# Fitting a nanobody to a TusA family sulfurtransferase

How does a binder cover exposed hydrophobic side chains while accommodating the charges and backbone groups beside them? That is the problem posed by this site on a sulfurtransferase TusA family protein from Alphaproteobacteria, where a helix lies next to a strand and acidic loop residues.

Target sequence: MDIATTIDARGLLCPLPVLRLRKVLAALPAGAVVELLATDGASWIDVPHFCTQGGHVLISAEDRPGLRYLVRKG

Starting nanobody (VHH): EVQLVESGGGLVQPGGSLRLSCAASGFTFSDQSMSWVRQAPGKGLEWIGRINPEGDTDYNPSLKSLVTISRDNSKNTLYLQMNSLRAEDTATYYCATILTYGGRVGPLYWGQGTTVTVSS

Folding the sequences together gives this model.
Amino acid sequence: MDIATTIDARGLLCPLPVLRLRKVLAALPAGAVVELLATDGASWIDVPHFCTQGGHVLISAEDRPGLRYLVRKG
Amino acid sequence: EVQLVESGGGLVQPGGSLRLSCAASGFTFSDQSMSWVRQAPGKGLEWIGRINPEGDTDYNPSLKSLVTISRDNSKNTLYLQMNSLRAEDTATYYCATILTYGGRVGPLYWGQGTTVTVSS
């Protein structure tokens, strides 16, 4: 799987990880895959919620060893 | 079918304590991270905290001293202990999860919520 870019949002608190994800996705074509790295536990709810509201696909979510999300722009 | 059912809400006085429960079914509860969120009347969603399968917790910093999340995997039940309740804690409280199956991710599931009213 080709990842278009990786967003390092570790150390950032809600709403910053999702705001960065939104900004990066806005600049990419549909179908592009973005990796998001986070430490804030709110992201476990915020990222899936954002994907649903924005029509994006949450491909994967992992919480070990750290919070890691793969999102495909819809 | 995935179900999350919150209970334990009600009317409490300021300074009181309350324990909420979330009964889970339709998935392997012990494999999934679980979260609590709340929504005060007329407000957006506010994340409270999360507990992973191993019992490690992560909390909203503004609420950390007031709440404790625990789970009992043998009962498929998630708990939220709230102390020193204030009128601003009046909200509907939801448990929530996404299901992960190896590399695949299911939709976000929510319960119907249980309402806590803090009033003198």
């Amino acid at each position: 799987m080709d990842i278009a870019t990786t967003i390092d949002a570790r150390g950032l608190l809600c709403p910053l990880p999702v705001l960065r994800l939104r900004k990066v996705l806005a600049a990419l074509p549909a179908g592009a895959v973005v990796e998001l790295l986070a430490t804030d536990g709110a992201s476990w709810i915020d990222v899936p919620h954002f994907c649903t509201q924005g029509g994006h696909v949450l491909i994967s979510a992992e919480d070990r060893p750290g919070l890691r999300y793969l999102v495909r722009k819809g | 079918e995935v179900q999350l059912v919150e209970s334990g809400g009600g009317l409490v006085q300021p300074g009181g304590s309350l324990r909420l429960s979330c009964a889970a079914s339709g998935f392997t509860f012990s494999d999934q991270s679980m979260s609590w969120v709340r929504q005060a009347p007329g407000k957006g969603l506010e994340w409270i905290g999360r507990i992973n399968p191993e019992g490690d917790t992560d909390y909203n910093p503004s609420l950390k001293s007031l709440v404790t999340i625990s789970r009992d995997n043998s009962k498929n039940t998630l708990y939220l202990q709230m102390n020193s309740l204030r009128a601003e804690d009046t909200a509907t409280y939801y448990c929530a999860t996404i299901l992960t199956y190896g590399g695949r991710v299911g939709p976000l599931y929510w319960g119907q919520g249980t309402t806590v009213t803090v009033s003198s």

Numbering runs sequentially along each chain, without an antibody scheme. All structures and binding effects here are computed, not measured.

The target's helix presents G41, A42, W44, I45, P48 and H49, and its strand offers L58 through E62, followed by D63 in a loop. Initially, the binder's S33, R50, I98 and T100 surround target W44, while its S35, V37 and W110 meet target I45. Each trial makes swaps in the template, the best binder so far, and is judged against it.

## Trial 1

Would the R50->L/L108->W variant bind more weakly than the template, or more strongly?

Prediction: Much more weakly, most likely.

In the template, R50 in CDR2 rests on target W44 and forms a salt bridge with target D63, while L108 in CDR3 meets target P48 and H49. The variant cannot be placed reliably. Leucine cannot make the bridge and tryptophan may crowd the helix, but neither effect is isolated. The template stays.

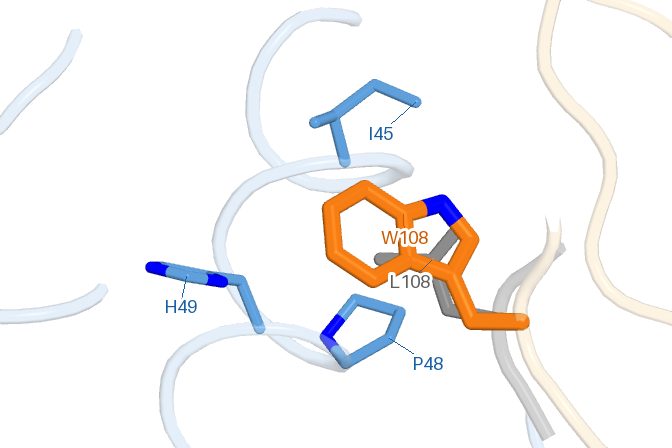
L108->W beside target I45, P48 and H49, with the old side chain gray, the new one orange and target residues blue. The close-ups each come from a single predicted structure, whose polar contacts are dashed; the text counts only contacts that most of the models share.

## Trial 2

What does S33->Y/V105->A do to affinity for the target?

Prediction: It is expected to raise it.

In CDR1, Y33 keeps serine's contact with target W44 and hydrogen bond to target D63, and adds packing against that aspartate. In CDR3, V105 lies along target L58 through A61; A105 still touches target L58 and S60 and forms a backbone hydrogen bond with target I59. Binder G103 pairs likewise with target A61, suggesting that a smaller side chain lets the two backbones approach.

Elsewhere, binder L45 reaches target H49, and binder R50 reaches target G41, which loses its hydrogen bond to binder D58. Both swaps enter the template.

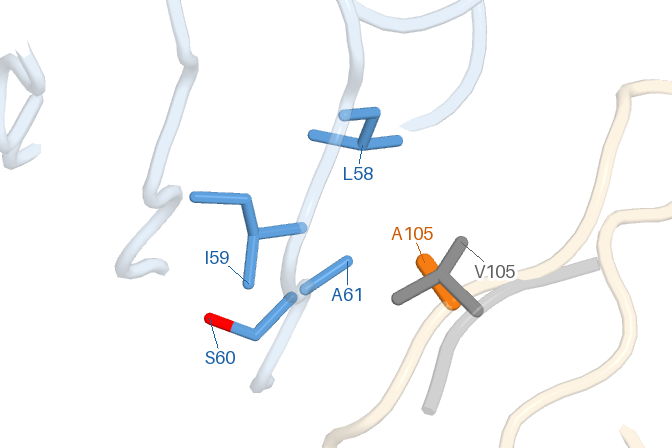
V105->A beside target L58, I59, S60 and A61.

## Trial 3

What is the binding consequence of Y33->F/D58->N?

Prediction: Decline.

F33 still lies against target W44 and D63 but lacks the hydroxyl that bonds to the latter. Binder position 58 only grazes target G41 with either side chain, and binder R50 loses contact with that glycine. These losses may matter in combination, though the hydrogen bond alone cannot be blamed. Neither swap is kept.

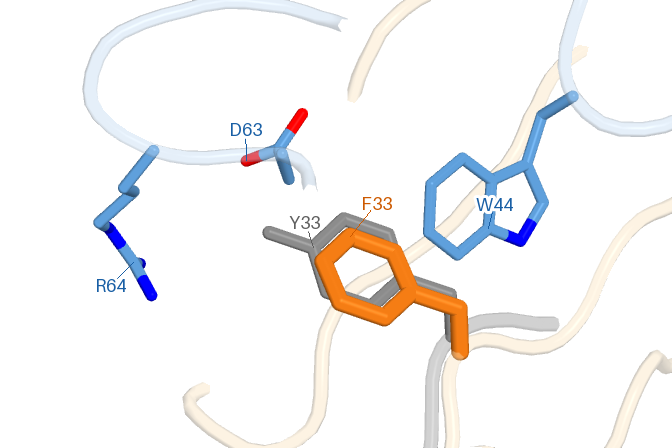
Y33->F near target W44, D63 and R64.

## Trial 4

How does Y33->F/R50->D look for binding?

Prediction: Very poor; modelled binding deteriorates sharply.

The template's Y33 and R50 both engage target D63. The swaps remove both polar partners and would bring a negative charge near that aspartate. Repulsion is plausible, although no dependable complex emerges to show it.

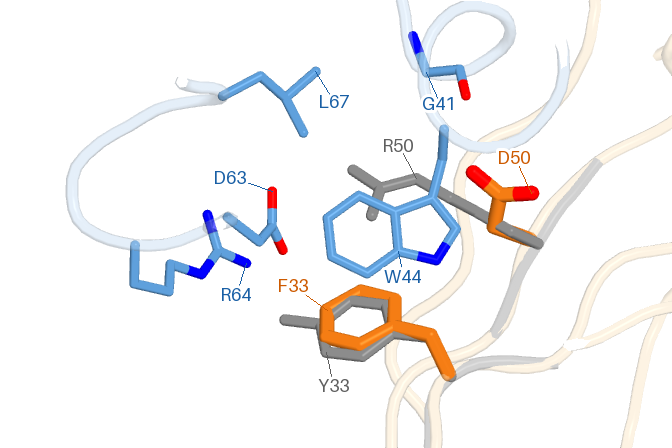
R50->D/Y33->F laid onto the earlier design's pose, with target G41, W44, D63, R64 and L67.

## Trial 5

In which direction does R50->S/I98->Y push binding?

Prediction: Steeply downward.

Serine is too short to replace R50 against target G41, W44 and D63. Tyrosine may also overfill the space where I98 meets target W44 and P48. With the variant's placement uncertain, both explanations remain inferences.

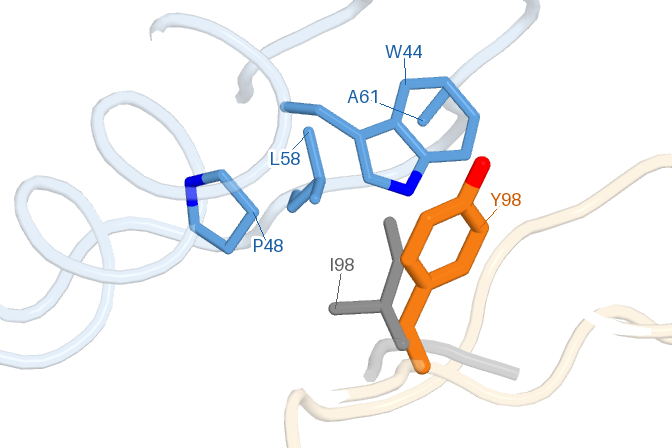
I98->Y laid onto the earlier design's pose, with target W44, P48, L58 and A61.

## Trial 6

Does I98->L/L108->Y help or hurt?

Prediction: It helps.

L98 keeps the contacts with target W44 and P48 and also reaches target L58, spanning helix and strand. Leucine branches farther from the backbone than isoleucine, which may suit this space. Y108 retains target P48 and H49 and adds target I45. Broader hydrophobic contact could explain the gain, and both swaps join the template.

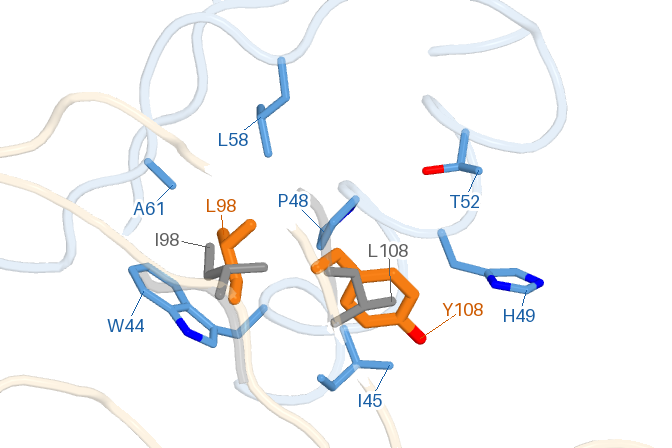
I98->L/L108->Y among target W44, I45, P48, H49, T52, L58 and A61.

## Trial 7

Would Y33->E/G103->Y weaken binding or strengthen it?

Prediction: Weaken it greatly, most likely.

E33 still touches target W44, but trades the hydrogen bond to target D63 for a close approach of like charges. Binder R50 also slips off target W44. Y103 preserves the backbone bond to target A61 and adds contact with target E62, so repulsion at position 33 seems the likelier cause.

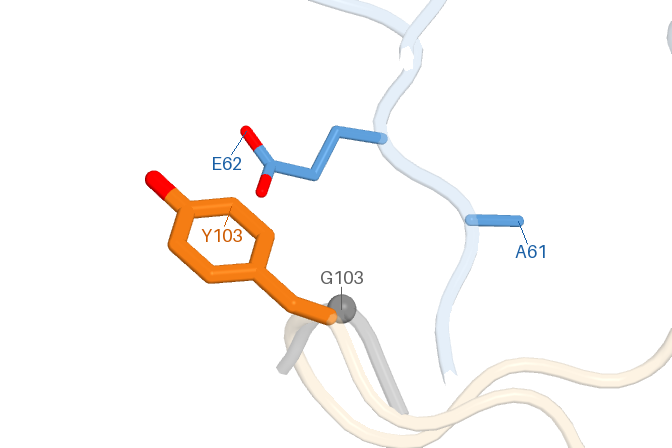
G103->Y beside target A61 and E62.

## Trial 8

What does D58->E/R104->H do to affinity?

Prediction: Nothing meaningful; computed affinity holds steady.

In this template D58 again bonds to the backbone of target G41. The longer E58 does too, though its charge sits near target D40. Binder position 104 only brushes target I59 and S60 either way. Binder R50 loses contact with target W44 at no evident net cost. The template is unchanged.

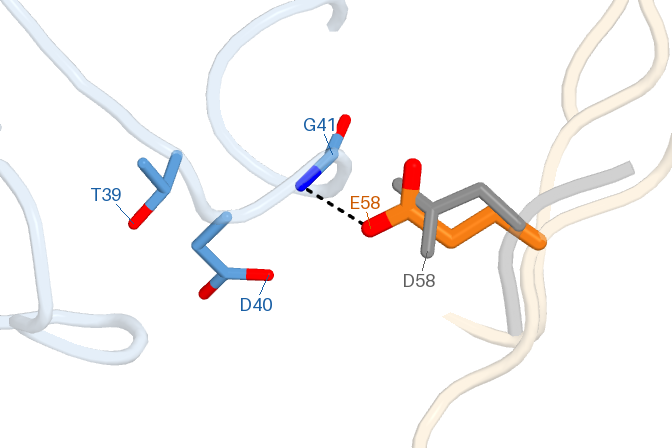
D58->E near target T39, D40 and G41.

## Trial 9

Which word describes the binding consequence of Y33->R/A105->H?

Prediction: Collapse.

Arginine might seem a natural partner for target D63, but it may not reproduce the fit of Y33 against target W44. Histidine adds bulk where A105 sits close to the target strand, possibly blocking backbone pairing. No trustworthy arrangement is found to distinguish these possibilities.

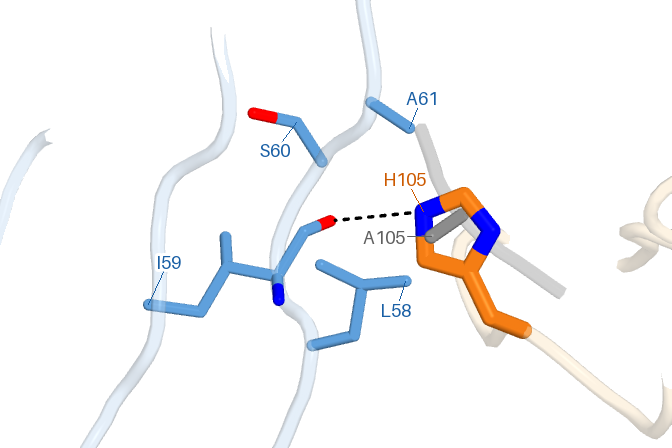
A105->H beside target L58, I59, S60 and A61.

## Trial 10

What is the outlook for binding with Y33->P/A105->G?

Prediction: Poor, with a large expected loss.

Proline constrains the CDR1 backbone and removes the ring that meets target W44 and D63. Glycine removes the methyl group touching target L58 and S60 and may loosen CDR3. Either could explain why the modelled binder finds no convincing position.

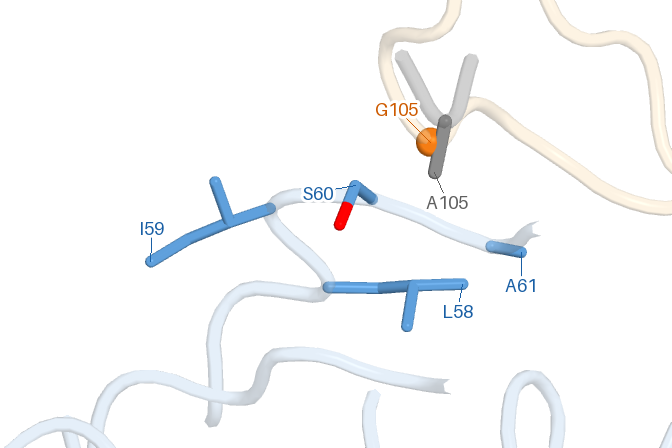
A105->G with target L58, I59, S60 and A61.

## Trial 11

Which way does S35->F/A105->Y move binding?

Prediction: Far downward.

Two small binder residues, S35 against target I45 and A105 against the target strand, become large aromatics. The resulting complex is too uncertain to read contacts from, but one or both sites probably lack room for a ring.

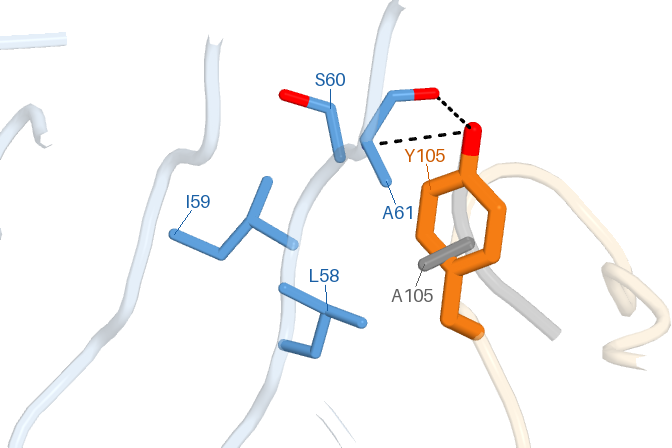
A105->Y alongside target L58, I59, S60 and A61.

## Trial 12

Is R50->S/T100->S a help or a hindrance?

Prediction: A severe hindrance.

S50 merely skims target G41, giving up arginine's contact with target W44 and bridge to target D63. Binder Y33 loses its bond to that aspartate too, and binder Y108 leaves target I45.

S100 stays on target W44, and new hydrogen bonds link binder S100, L98 and Y108 to target A61, W44 and H49, respectively. They apparently cannot make up for the thinner coverage around binder position 50.

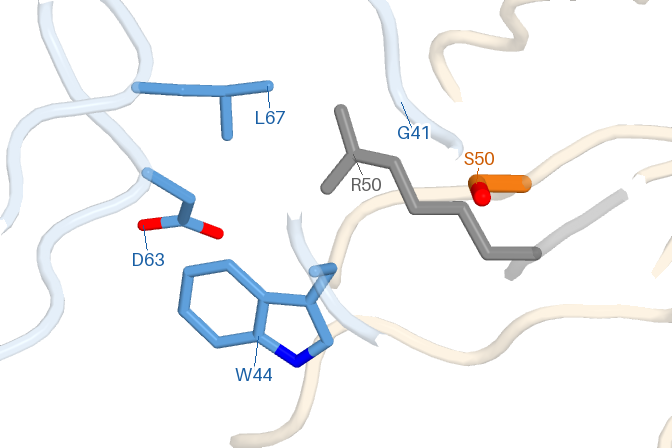
R50->S near target G41, W44, D63 and L67.

## Trial 13

Would the E54->D/Y108->I variant bind less tightly than the template, or more?

Prediction: More tightly, most likely.

The shorter D54 gives up a salt bridge with target R64 and has no lasting partner. I108 keeps target I45 and P48 but lets go of target H49. Compact isoleucine may suit this nonpolar patch, yet the contacts show only losses and do not explain the gain. Both swaps pass into the template.

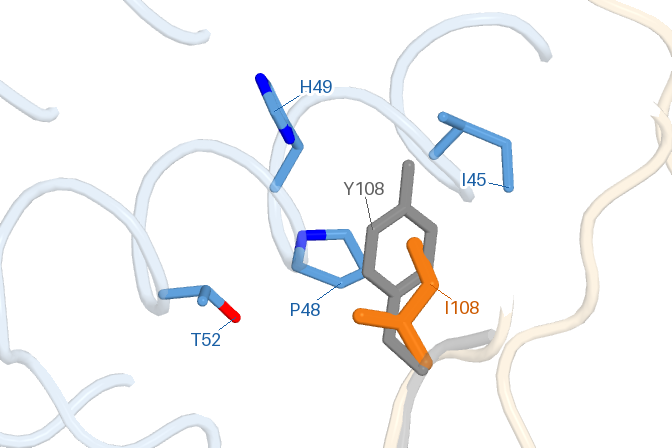
Y108->I beside target I45, P48, H49 and T52.

## Trial 14

What happens to affinity with Y33->H/R50->L?

Prediction: Little; it is expected to stay level.

H33 reproduces tyrosine's contacts, including the hydrogen bond to target D63. L50 loses the salt bridge but covers target G41 and W44, while binder D58 comes near the like charge of target D40. Nonpolar packing can apparently stand in for the bridge here. That casts suspicion on W108 in trial 1, although the backgrounds differ. The template stays.

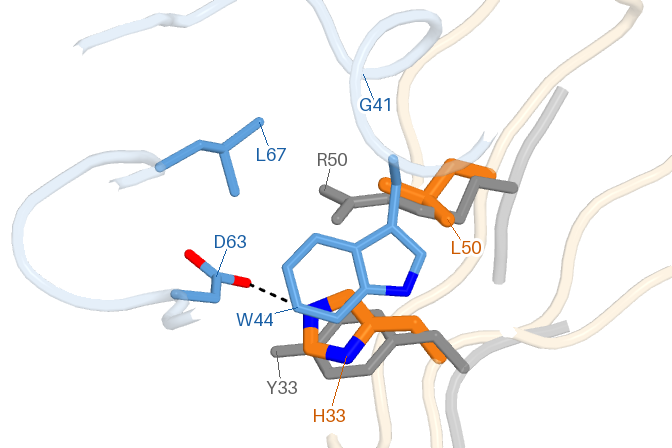
Y33->H/R50->L with target G41, W44, D63 and L67.

## Trial 15

How would one word sum up binding after T100->Y/I108->Q?

Prediction: Decline, and a large one.

Y100 leaves target W44 and bonds to the backbone of target A61, which loses its pairing with binder G103. Q108 still touches target P48 but exchanges packing against target I45 for a bond to its backbone, while binder V37 gains contact with that isoleucine. As in trial 12, new hydrogen bonds seem poor compensation for lost nonpolar contact.

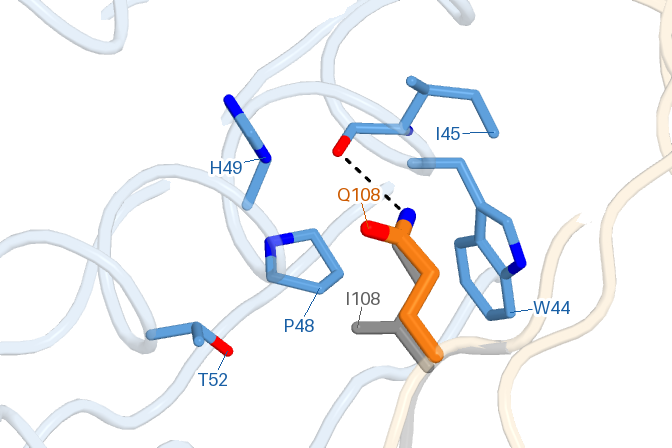
I108->Q near target W44, I45, P48, H49 and T52.

## Trial 16

How does binding fare with Y33->D/R50->W?

Prediction: Badly; computed binding falls a long way.

The template's Y33 and R50 share target W44 and D63, whereas the variant has no credible docked structure. D33 would put an acid near target D63, echoing trial 7, and rigid tryptophan may not fit where arginine or leucine does.

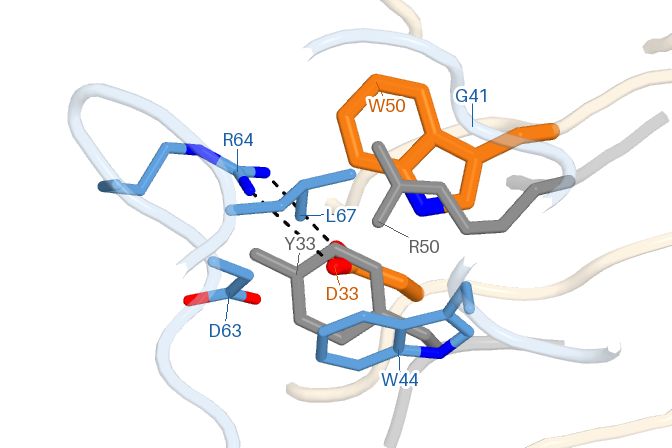
Y33->D/R50->W among target G41, W44, D63, R64 and L67.

## Trial 17

Where does Y33->V/D58->T push binding?

Prediction: Nowhere much; it stays put.

V33 touches target W44 but not D63, and T58 loses the bond to target G41. Binder R50 shifts its packing from target W44 to G41, and binder D56 gains a salt bridge with target R64, perhaps compensating. Neither lost hydrogen bond appears essential, which leaves the decline in trial 3 without a simple explanation. The swaps are not kept.

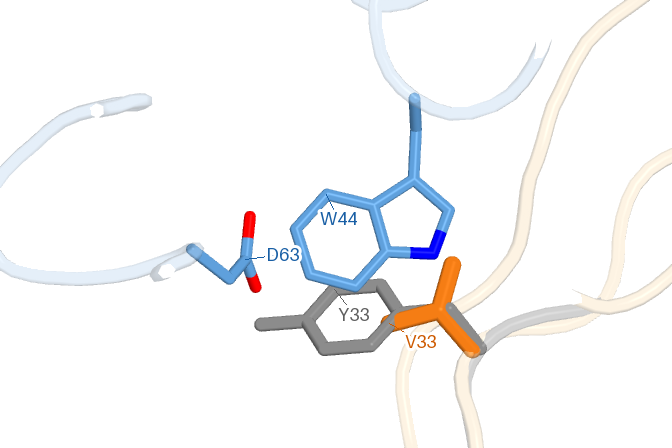
Y33->V beside target W44 and D63.

## Trial 18

Does Y33->S/I108->L help binding or hurt it?

Prediction: Neither.

S33 keeps target W44 but lacks tyrosine's hold on target D63. L108 stays on target P48 and trades target I45 for H49. Both are the starting residues, so the tie suggests that the other retained swaps supply much of the advantage. The template stands.

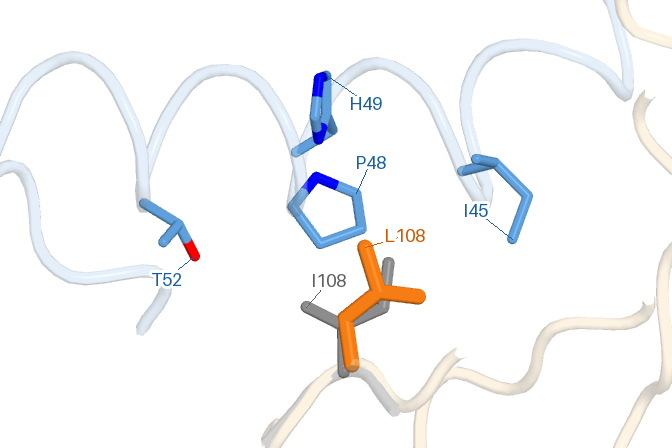
I108->L with target I45, P48, H49 and T52.

## The resulting design

The best design overall is that of trial 13, which differs from the start by S33->Y/E54->D/I98->L/V105->A/L108->I. It is predicted to bind far better than the starting nanobody, and its interface is modelled with confidence.

Final sequence: EVQLVESGGGLVQPGGSLRLSCAASGFTFSDQYMSWVRQAPGKGLEWIGRINPDGDTDYNPSLKSLVTISRDNSKNTLYLQMNSLRAEDTATYYCATLLTYGGRAGPIYWGQGTTVTVSS

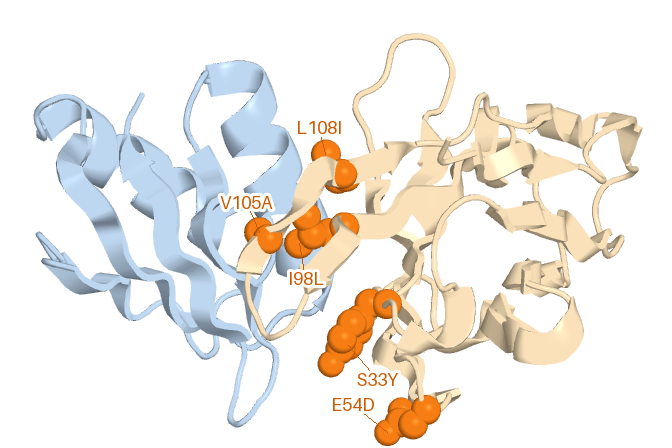
The whole final complex, with the target pale blue, the binder pale orange and side chains that differ from the start as orange spheres.

## What this target wants from a binder

The predictions favor hydrophobic coverage of the helix together with backbone pairing along the strand. Binder Y33, R50, L98 and T100 surround target W44, with L98 also reaching target P48 and L58. Binder S35, I108 and W110 cover target I45, and framework W47 and L45 meet the helix on either side. Binder G103 and A105 pair with target A61 and I59.

Because the swaps come in pairs, preferences at single binder positions are inferences. The favored choices are alanine at 105, leucine at 98 and a medium aliphatic residue at 108, where tyrosine is also workable. Position 50 appears to need arginine or leucine to cover the helix. Position 33 accepts tyrosine, histidine, valine or serine, with or without a hydrogen bond to target D63.

The predictions argue against acids at 33 or 50, near target D63, and against serine or tryptophan at 50. Proline or arginine at 33, glycine or rings at 105, aromatics at 35, 98 or 100, and glutamine or tryptophan at 108 occur only in variants with large predicted losses. On this surface, side chains sized to preserve packing appear to matter more than added hydrogen bonds.